# Mutating a helical minibinder against the amidase CwlM

The surface that the binder covered on CwlM, an N-acetylmuramoyl-L-alanine amidase from Thomasclavelia, consisted mostly of loops, with smaller contributions from strands and helices. It mixed aromatic and aliphatic side chains with polar and charged ones.

The target sequence, possibly a single domain of the enzyme, was: MIMTAEQLVEKVKEIANSVTVYKLGTFGNKTINGKRQWDCSGLLKGILWGYPENGKYASNGVLDQNADTIISNCLDISNDFSNIMPGEVVWIKGHMGIYIGDGKVVEATPNWDNGVQISTCANIVNGAKKRKWLKHGKSPYIEYLQENIVNNWIACLQLECNKQGFSNQKVDGIAGKVTLASCPQLSNKSKGKITALVQERLNNLGYNCGSIDGINGDNTQKAIKKFQQDNGLQVDGIVGKNTWKCLLMI

The starting binder, whose 65 residues met the target through two helices, was: MTAKELDKLIDELEELYIAVKDFYARHAPKMGPKERKRVQELLDFMEDLLRRLHREYRRLKRREQ

Backbone model:
């Protein structure tokens, strides 16, 4: 059976919650001082070779590749992080991690005492310095199923757009042209649940609105304008179609 | 040294570590055993150094609050 992106994400989260240390050339196959050893590409390979049970490593048709070769053999390689899916490889020259959703990556690095940890995906989360990636892509050994990767925030937005009479769309957590067309323009002092959803989205992207009160006040206006600036949009504080497109990551 | 200054140093050293790792991956097949061992020892040293510096970073961060 081919591993799903959901299974990969759960396994790397389990490893990140375990006692680990970084060591070049390892894939969970060795320990030192009670700490299991991993390197950046070994995190993926070790799982595909049969970790976590440790007793039955096998190639499983999976090549032994370093980070640079792994990314070169991915499908859908892109430098546009707006459409990244959980379970994708994230990469810079000589290093990689696994995107786990919600602006988070699991990676193994010598910087940390616990070598495998969750880090922030700076490509997605504003103000995060570490780590910004150059590319992402889908491992050919992983199955990425659309129905297994639902965005709860988009689903909440779709539902609210339906409730307020802006649409009668399927609430599937996948933003398409209907979702974009359904999003109302929001301006200074806008109020309501859709404003609260924008605040939640901006906060999760690192644009601090403060409390999620559903009121497009001064803090939310500052966050919208910063978001617009960073995305090359007109800096007017108005959430129109172009700003919605960026918030939806489409 | 401040936590901010140490954080910047750690970032620079990590970039260097990745560059040395990339150099080793590209050239190791053409290296002799002694050369490979020396570069591996350098990589091992850099891994340990980065861990020690990150521990110091956390210590300074707490102190500076």
């Amino acid at each position: 059976m081919i591993m799903t992106a959901e299974q990969l994400v759960e396994k790397v989260k389990e490893i990140a919650n375990s006692v680990t240390v970084y060591k070049l050339g390892t894939f969970g196959n060795k320990t030192i001082n009670g700490k299991r050893q991993w390197d950046c590409s070994g995190l993926l390979k070790g799982i595909l070779w049969g970790y976590p049970e440790n007793g039955k490593y096998a190639s499983n048709g999976v090549l032994d590749q370093n980070a640079d070769t792994i990314i070169s053999n991915c499908l859908d390689i892109s430098n546009d992080f707006s459409n990244i899916m959980p379970g994708e490889v994230v990469w810079i020259k000589g290093h990689m991690g696994i995107y786990i959703g919600d602006g988070k990556v699991v990676e193994a690095t010598p910087n940390w005492d616990n070598g495998v940890q969750i880090s922030t995906c700076a490509n997605i989360v504003n103000g995060a310095k570490k780590r910004k990636w150059l590319k992402h892509g889908k491992s050919p050994y992983i199955e990425y199923l659309q129905e297994n990767i639902v965005n709860n925030w988009i689903a909440c937005l779709q539902l609210e757009c339906n409730k307020q009479g802006f649409s009668n769309q399927k609430v599937d957590g996948i933003a398409g042209k209907v979702t974009l067309a359904s999003c109302p323009q929001l301006s200074n002092k806008s109020k309501g649940k859709i404003t609260a959803l924008v605040q939640e989205r901006l906060n999760n992207l690192g644009y601090n609105c403060g409390s999620i009160d559903g009121i497009n006040g001064d803090n939310t206006q500052k966050a919208i304008k910063k978001f617009q600036q960073d995305n090359g949009l007109q800096v007017d504080g108005i959430v129109g179609k172009n700003t919605w497109k960026c918030l939806l990551m489409i | 040294m401040t936590a901010k200054e140490l954080d910047k140093l750690i970032d620079e050293l990590e970039e260097l570590y990745i560059a040395v790792k990339d150099f080793y991956a590209r050239h190791a097949p053409k290296m002799g055993p002694k050369e490979r061992k020396r570069v591996q020892e350098l990589l091992d040293f850099m891994e340990d150094l980065l861990r020690r510096l990150h521990r110091e970073y956390r210590r300074l961060k707490r102190r500076e609050q």

All structures and binding outcomes were computed, and none was checked by experiment. Each mutant was made from the best design so far, called the reference, and compared with it.

1. Lys61 to Ala left predicted binding about the same. This position, near the end of helix 2, had no lasting contact with the target as either lysine or alanine, which probably explained why its charge was dispensable. The starting design remained the reference.

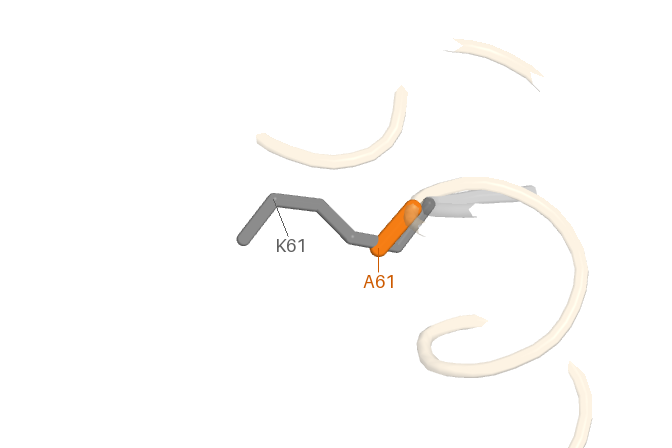
Lys61 to Ala is shown with the old side chain gray and the new one orange, while target residues, blue in other close-ups, are too distant to appear. Each close-up shows one of several predicted models, with close polar atoms joined by dashes; a bond that most other predictions lack is treated as absent in the text.

2. Asp11 to Asn, in helix 1, had a neutral predicted effect and was not kept. The aspartate had formed salt bridges with target Lys129 and Lys130, whereas the asparagine hydrogen-bonded to Lys130. A neutral polar group of similar size apparently served as well as the charge.

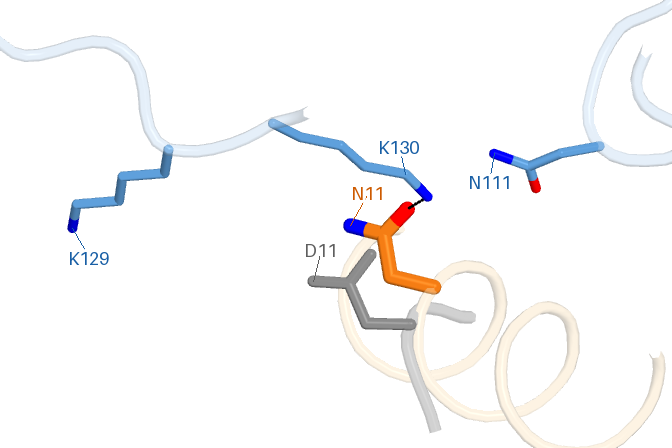
Asp11 to Asn is shown with target Asn111, Lys129 and Lys130.

3. Tyr17 to Phe, in helix 1, made no appreciable difference to predicted binding. Removing the hydroxyl cost a hydrogen bond to target Tyr22, but the ring still lay against target Tyr22 and Pro110. The hydroxyl therefore seemed to contribute little, although the reference retained tyrosine.

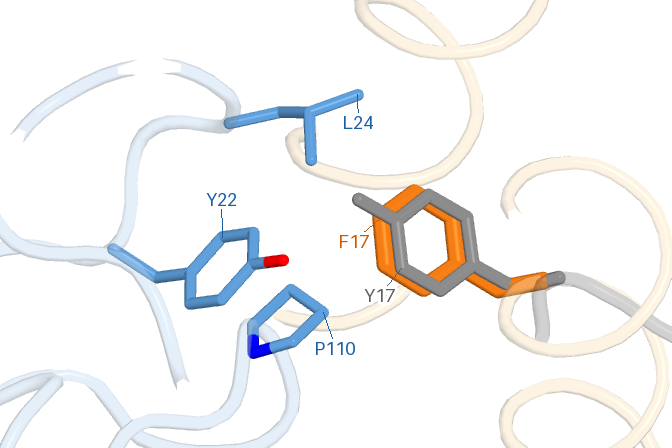
Tyr17 to Phe is shown with target Tyr22, Leu24 and Pro110.

4. Ala25 to Glu, in helix 1, was predicted to improve binding. Alanine had only grazed target Asn66, and the longer glutamate reached it with a hydrogen bond. This pairing of carboxylate and amide plausibly outweighed the loss of a hydrogen bond between binder Lys21 and target Tyr22. The mutant became the reference.

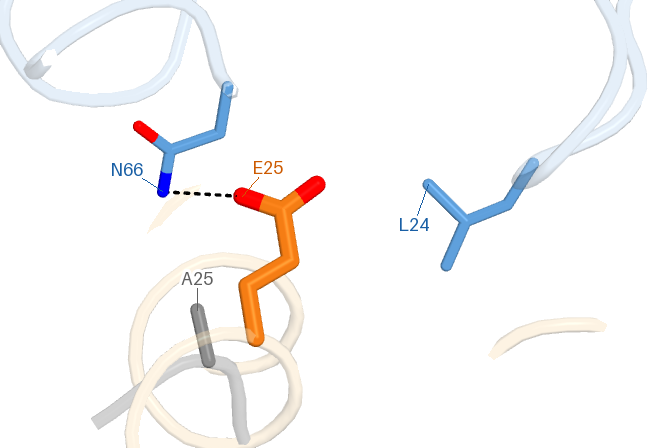
Ala25 to Glu is shown with target Leu24 and Asn66.

5. Glu12 to Arg, in helix 1, left predicted binding essentially unchanged and was set aside. Neither side chain engaged the target steadily, so even a reversal of charge presumably had little to act on.

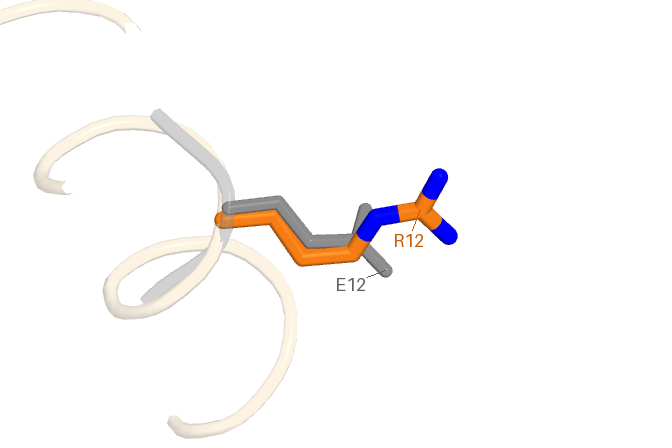
Glu12 to Arg is shown with no target residue near enough to draw.

6. Tyr17 to Leu was predicted to impair binding severely. The tyrosine had rested on target Tyr22 and Pro110, but the mutant could not be placed reliably on the target and was discarded. Since phenylalanine had been tolerated, the likely requirement was a broad aromatic face, which a smaller, branched side chain could not supply.

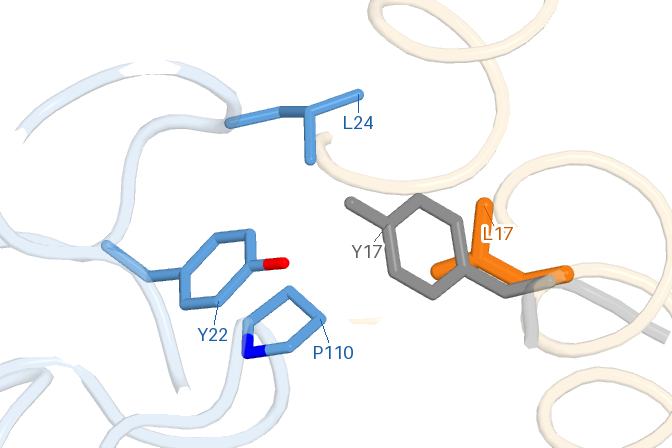
Tyr17 to Leu is overlaid on the reference pose, with target Tyr22, Leu24 and Pro110.

7. For Leu50 to His, in helix 2, the predicted effect was strongly negative. Leucine had made nonpolar contact with target Pro110, and with histidine no dependable binding arrangement emerged. A rigid, polar imidazole may have been a poor match for the hydrocarbon ring of proline. Leucine was retained.

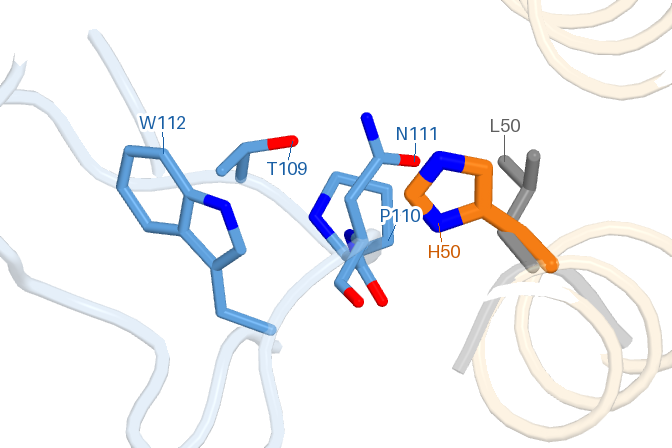
Leu50 to His is overlaid on the reference pose, with target Thr109, Pro110, Asn111 and Trp112.

8. The mutant combining Arg51 to Ser and His54 to Tyr, both in helix 2, was predicted to bind much more weakly. Arginine had lain against target Val21 and Trp112, whereas serine merely brushed target Pro110 and Asn111. Tyrosine preserved the histidine's packing against target Asn111 and Trp112. The contacts pointed to the shortening at position 51, but the two effects could not be separated, and neither mutation was kept.

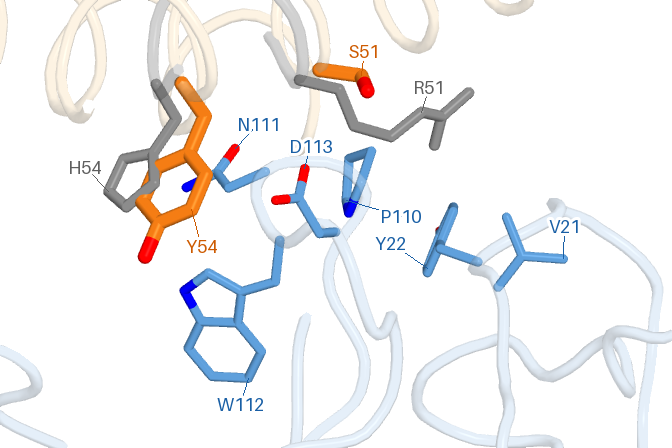
Arg51 to Ser and His54 to Tyr are shown with target Val21, Tyr22 and Pro110 through Asp113.

9. Glu25 to His together with His54 to Asn was predicted to impair binding. At position 25, the hydrogen bond to target Asn66 gave way to glancing contact. At position 54, asparagine stayed against target Asn111 and hydrogen-bonded to its backbone, but no longer met target Trp112. Either loss could have been responsible, and the reference stood.

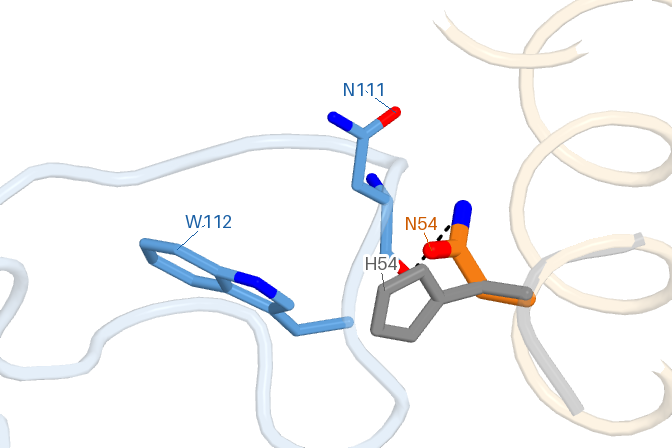
His54 to Asn is shown with target Asn111 and Trp112.

10. Arg51 to Thr had a large negative predicted effect and was rejected. Threonine gave up the arginine's packing against target Val21 and Trp112 and scarcely reached target Pro110. Nearby, binder Glu47 and Arg55 lost packing against target Pro110 and Asp113, respectively, and contacts gained along helix 1 did not compensate. This single mutation suggested that position 51 needed a long side chain, consistent with the serine in mutant 8.

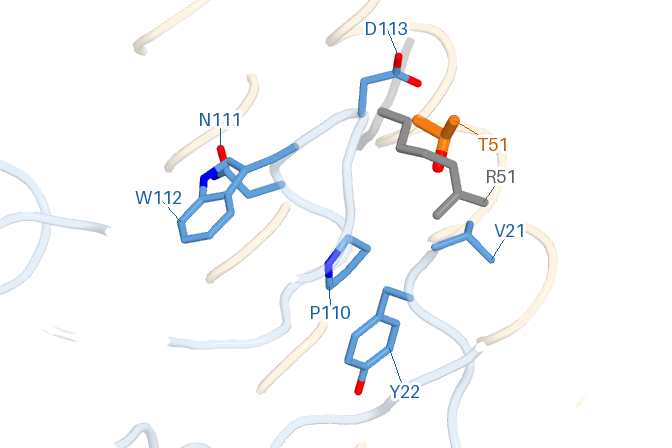
Arg51 to Thr is shown with target Val21, Tyr22 and Pro110 through Asp113.

11. With Ile18 to Lys and Tyr24 to Val, both in helix 1, the binder was predicted to bind more weakly. Isoleucine had covered target Gly94 and His95; lysine kept the Gly94 contact and hydrogen-bonded to the backbone of target Lys93, but left His95. Valine lost the tyrosine's faint contact with target Leu24. Salt bridges from binder Glu14 to target Lys130 and from binder Asp22 to target Lys93 also disappeared. A charge replacing nonpolar packing was a plausible cause, though neither mutation was tested alone, and both were dropped.

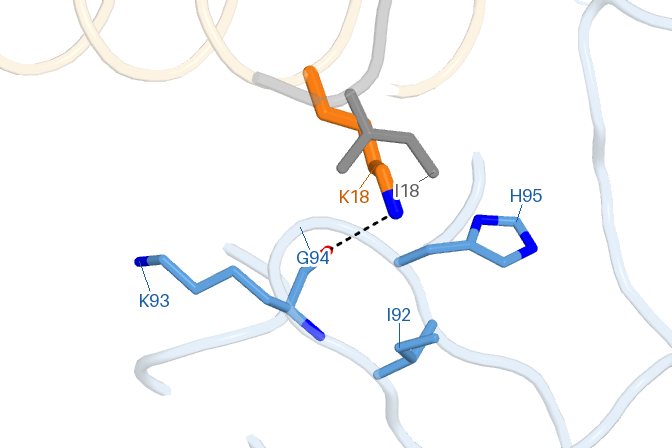
Ile18 to Lys is shown with target Ile92, Lys93, Gly94 and His95.

12. Lys21 to Arg, in helix 1, was predicted to impair binding. Arginine kept the lysine's contacts with target Leu24 and the Gly94 backbone, and added hydrogen bonds to target Tyr22 and His95. However, binder Glu25 lost its bond to target Asn66. The bulkier guanidinium group may have made its new bonds at its neighbor's expense, and lysine stayed in the reference.

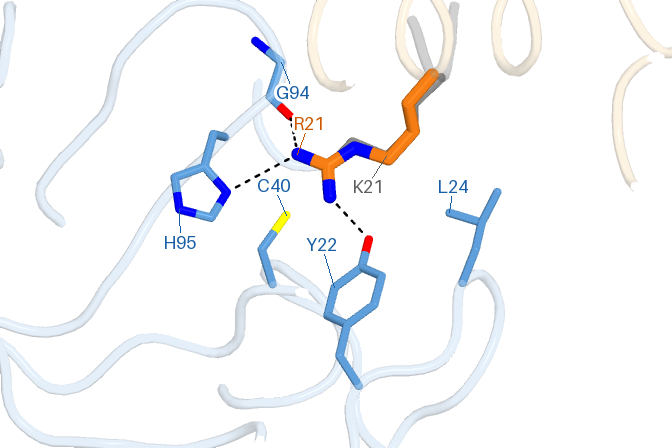
Lys21 to Arg is shown with target Tyr22, Leu24, Cys40, Gly94 and His95.

13. With Gln40 to Arg and Arg58 to Lys, both in helix 2, the binder was predicted to bind more tightly. Glutamine had made no lasting contact, but Arg40 lay against target Leu24 and hydrogen-bonded to its backbone, despite the nearby positive charge of target Lys23. Binder Glu47 also gained a salt bridge to that lysine and a hydrogen bond to the Leu24 backbone. Meanwhile, position 58 lost its salt bridge to target Asp113, and binder Arg51 lost its packing against target Trp112. The gains around position 40 seemed the likelier explanation, although no mutant isolated them. Both mutations entered the reference.

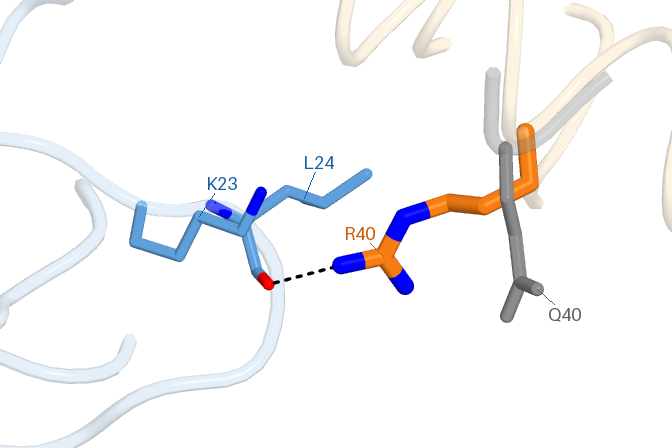
Gln40 to Arg is shown with target Lys23 and Leu24.

14. The predicted effect of Glu14 to Ala, in helix 1, was negative. Glutamate had formed salt bridges with target Lys130 and Arg131, hydrogen-bonded to target Thr109 and leaned on target Asn111. Alanine kept only a trace of the Asn111 contact. This basic patch appeared to favor an acidic partner, and glutamate was retained.

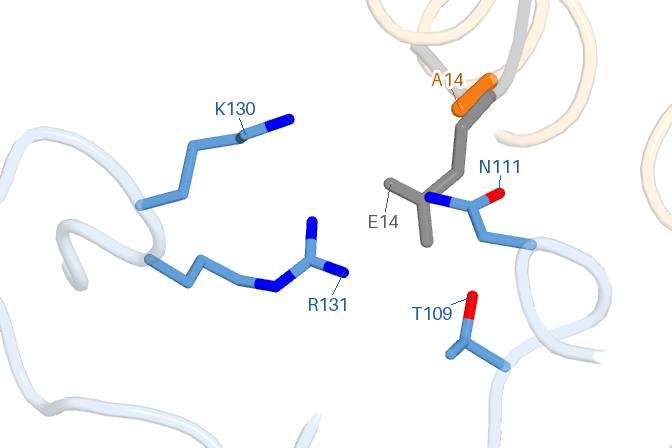
Glu14 to Ala is shown with target Thr109, Asn111, Lys130 and Arg131.

15. Glu25 to Ala, a return to the starting residue, was predicted to impair binding. The hydrogen bond to target Asn66 vanished, as did the one from binder Glu47 to the backbone of target Leu24. The reversal supported the reading of mutant 4 in a different sequence background, and Glu25 stayed.

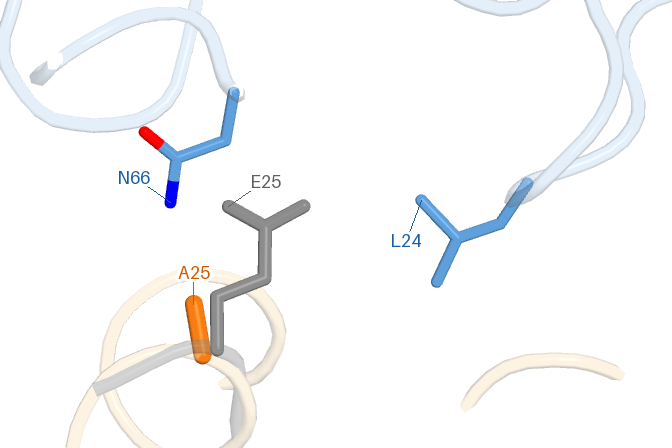
Glu25 to Ala is shown with target Leu24 and Asn66.

16. The mutant carrying Leu43 to Tyr, in helix 2, was predicted to bind far more weakly. Leucine had only skimmed target Leu24, whereas tyrosine packed against it. At the same time, binder Arg40 lost its hydrogen bond to that residue's backbone. The larger ring may have crowded the arginine, though the contacts did not fully explain so large a penalty. The mutation was discarded.

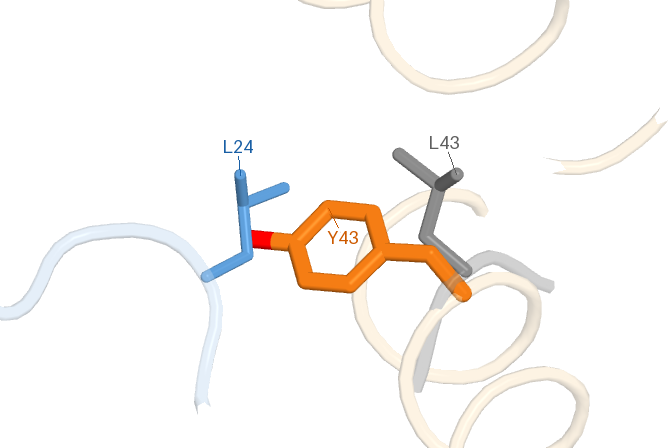
Leu43 to Tyr is shown with target Leu24.

17. Asp22 to Asn in helix 1, combined with Glu47 to Asp in helix 2, had a strongly negative predicted effect. Asparagine removed a close approach of like charges with target Asp68 and packed against target Lys93 and Gly94. Asp47 still met target Tyr22 and Pro110, but lost the salt bridge to target Lys23 and the hydrogen bond to the Leu24 backbone. Binder Glu25 also lost its bond to target Asn66. The shorter acid probably lacked reach, but the mutation at position 22 may have shared responsibility. Neither was kept.

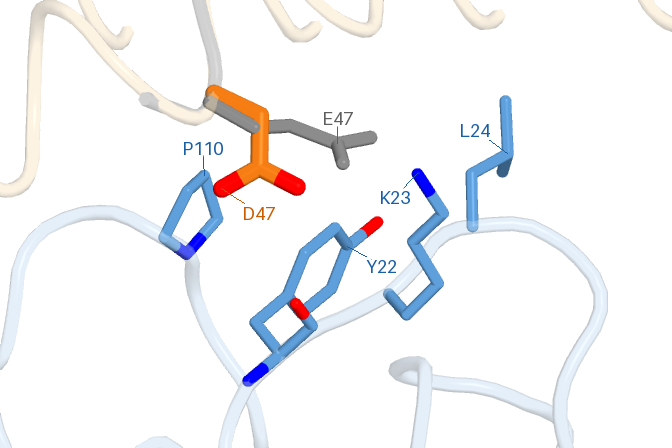
Glu47 to Asp is shown with target Tyr22, Lys23, Leu24 and Pro110.

18. Ile10 to Ala, in helix 1, was predicted to improve binding. Both side chains made only marginal contact with target Asn111, so the position's own contacts offered no explanation. Elsewhere, binder Asp11 gained a hydrogen bond to target Asn111, and binder His54 gained one to the backbone of target Asp113. Removing bulk may have let both helices settle against this loop. The mutant became the reference.

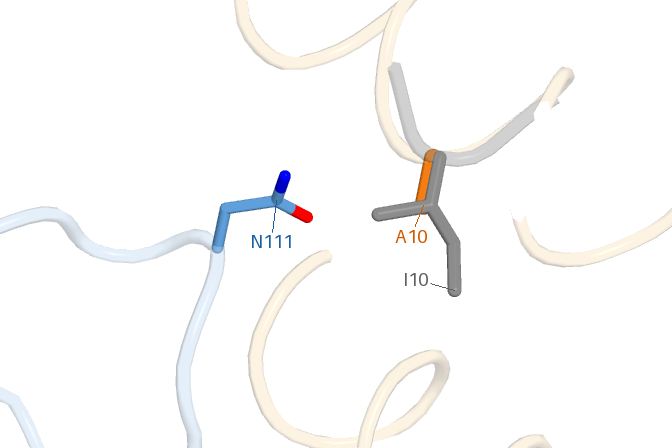
Ile10 to Ala is shown with target Asn111.

Mutant 18 was the best design overall, carrying Ile10 to Ala, Ala25 to Glu, Gln40 to Arg and Arg58 to Lys. It was predicted to bind far more tightly than the starting binder, and its interface was modelled with confidence. In that model, binder Lys58 formed the salt bridge to target Asp113 that it had lacked in mutant 13.

The final sequence was: MTAKELDKLADELEELYIAVKDFYERHAPKMGPKERKRVRELLDFMEDLLRRLHREYKRLKRREQ

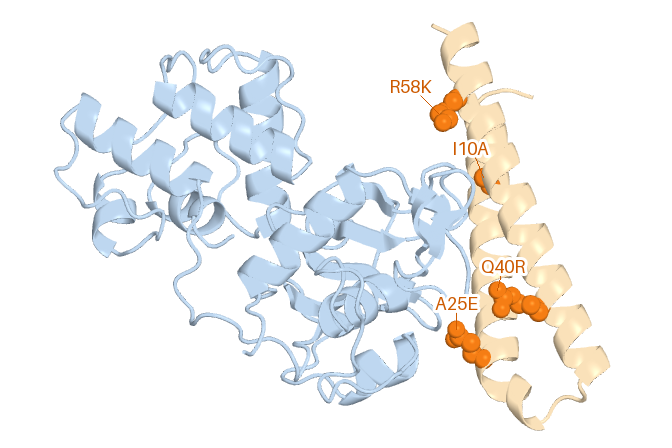
The final complex is shown with the target pale blue, the binder pale orange and the side chains that differ from the start as orange spheres.

Taken together, the predictions favored a binder that covered target Tyr22 and Pro110 with an aromatic ring at position 17 and a nonpolar leucine at 50, supported by a long arginine at 51 reaching target Val21. Around this center, they favored glutamate at 14 for target Lys130 and Arg131, glutamate at 25 for target Asn66, and a small side chain at 10. Paired mutations gave more tentative support to Ile18 against target Gly94 and His95, and to binder Arg40 and Glu47 beside target Lys23 and Leu24.

The predictions were indifferent to the mutations tried at binder positions 11, 12 and 61. They argued against removing the ring at 17, placing histidine at 50, or shortening the side chains at 14, 25 and 51. They also disfavored the larger residues tried at 21 and 43, where each added contact came with the loss of a neighbor's hydrogen bond to the target.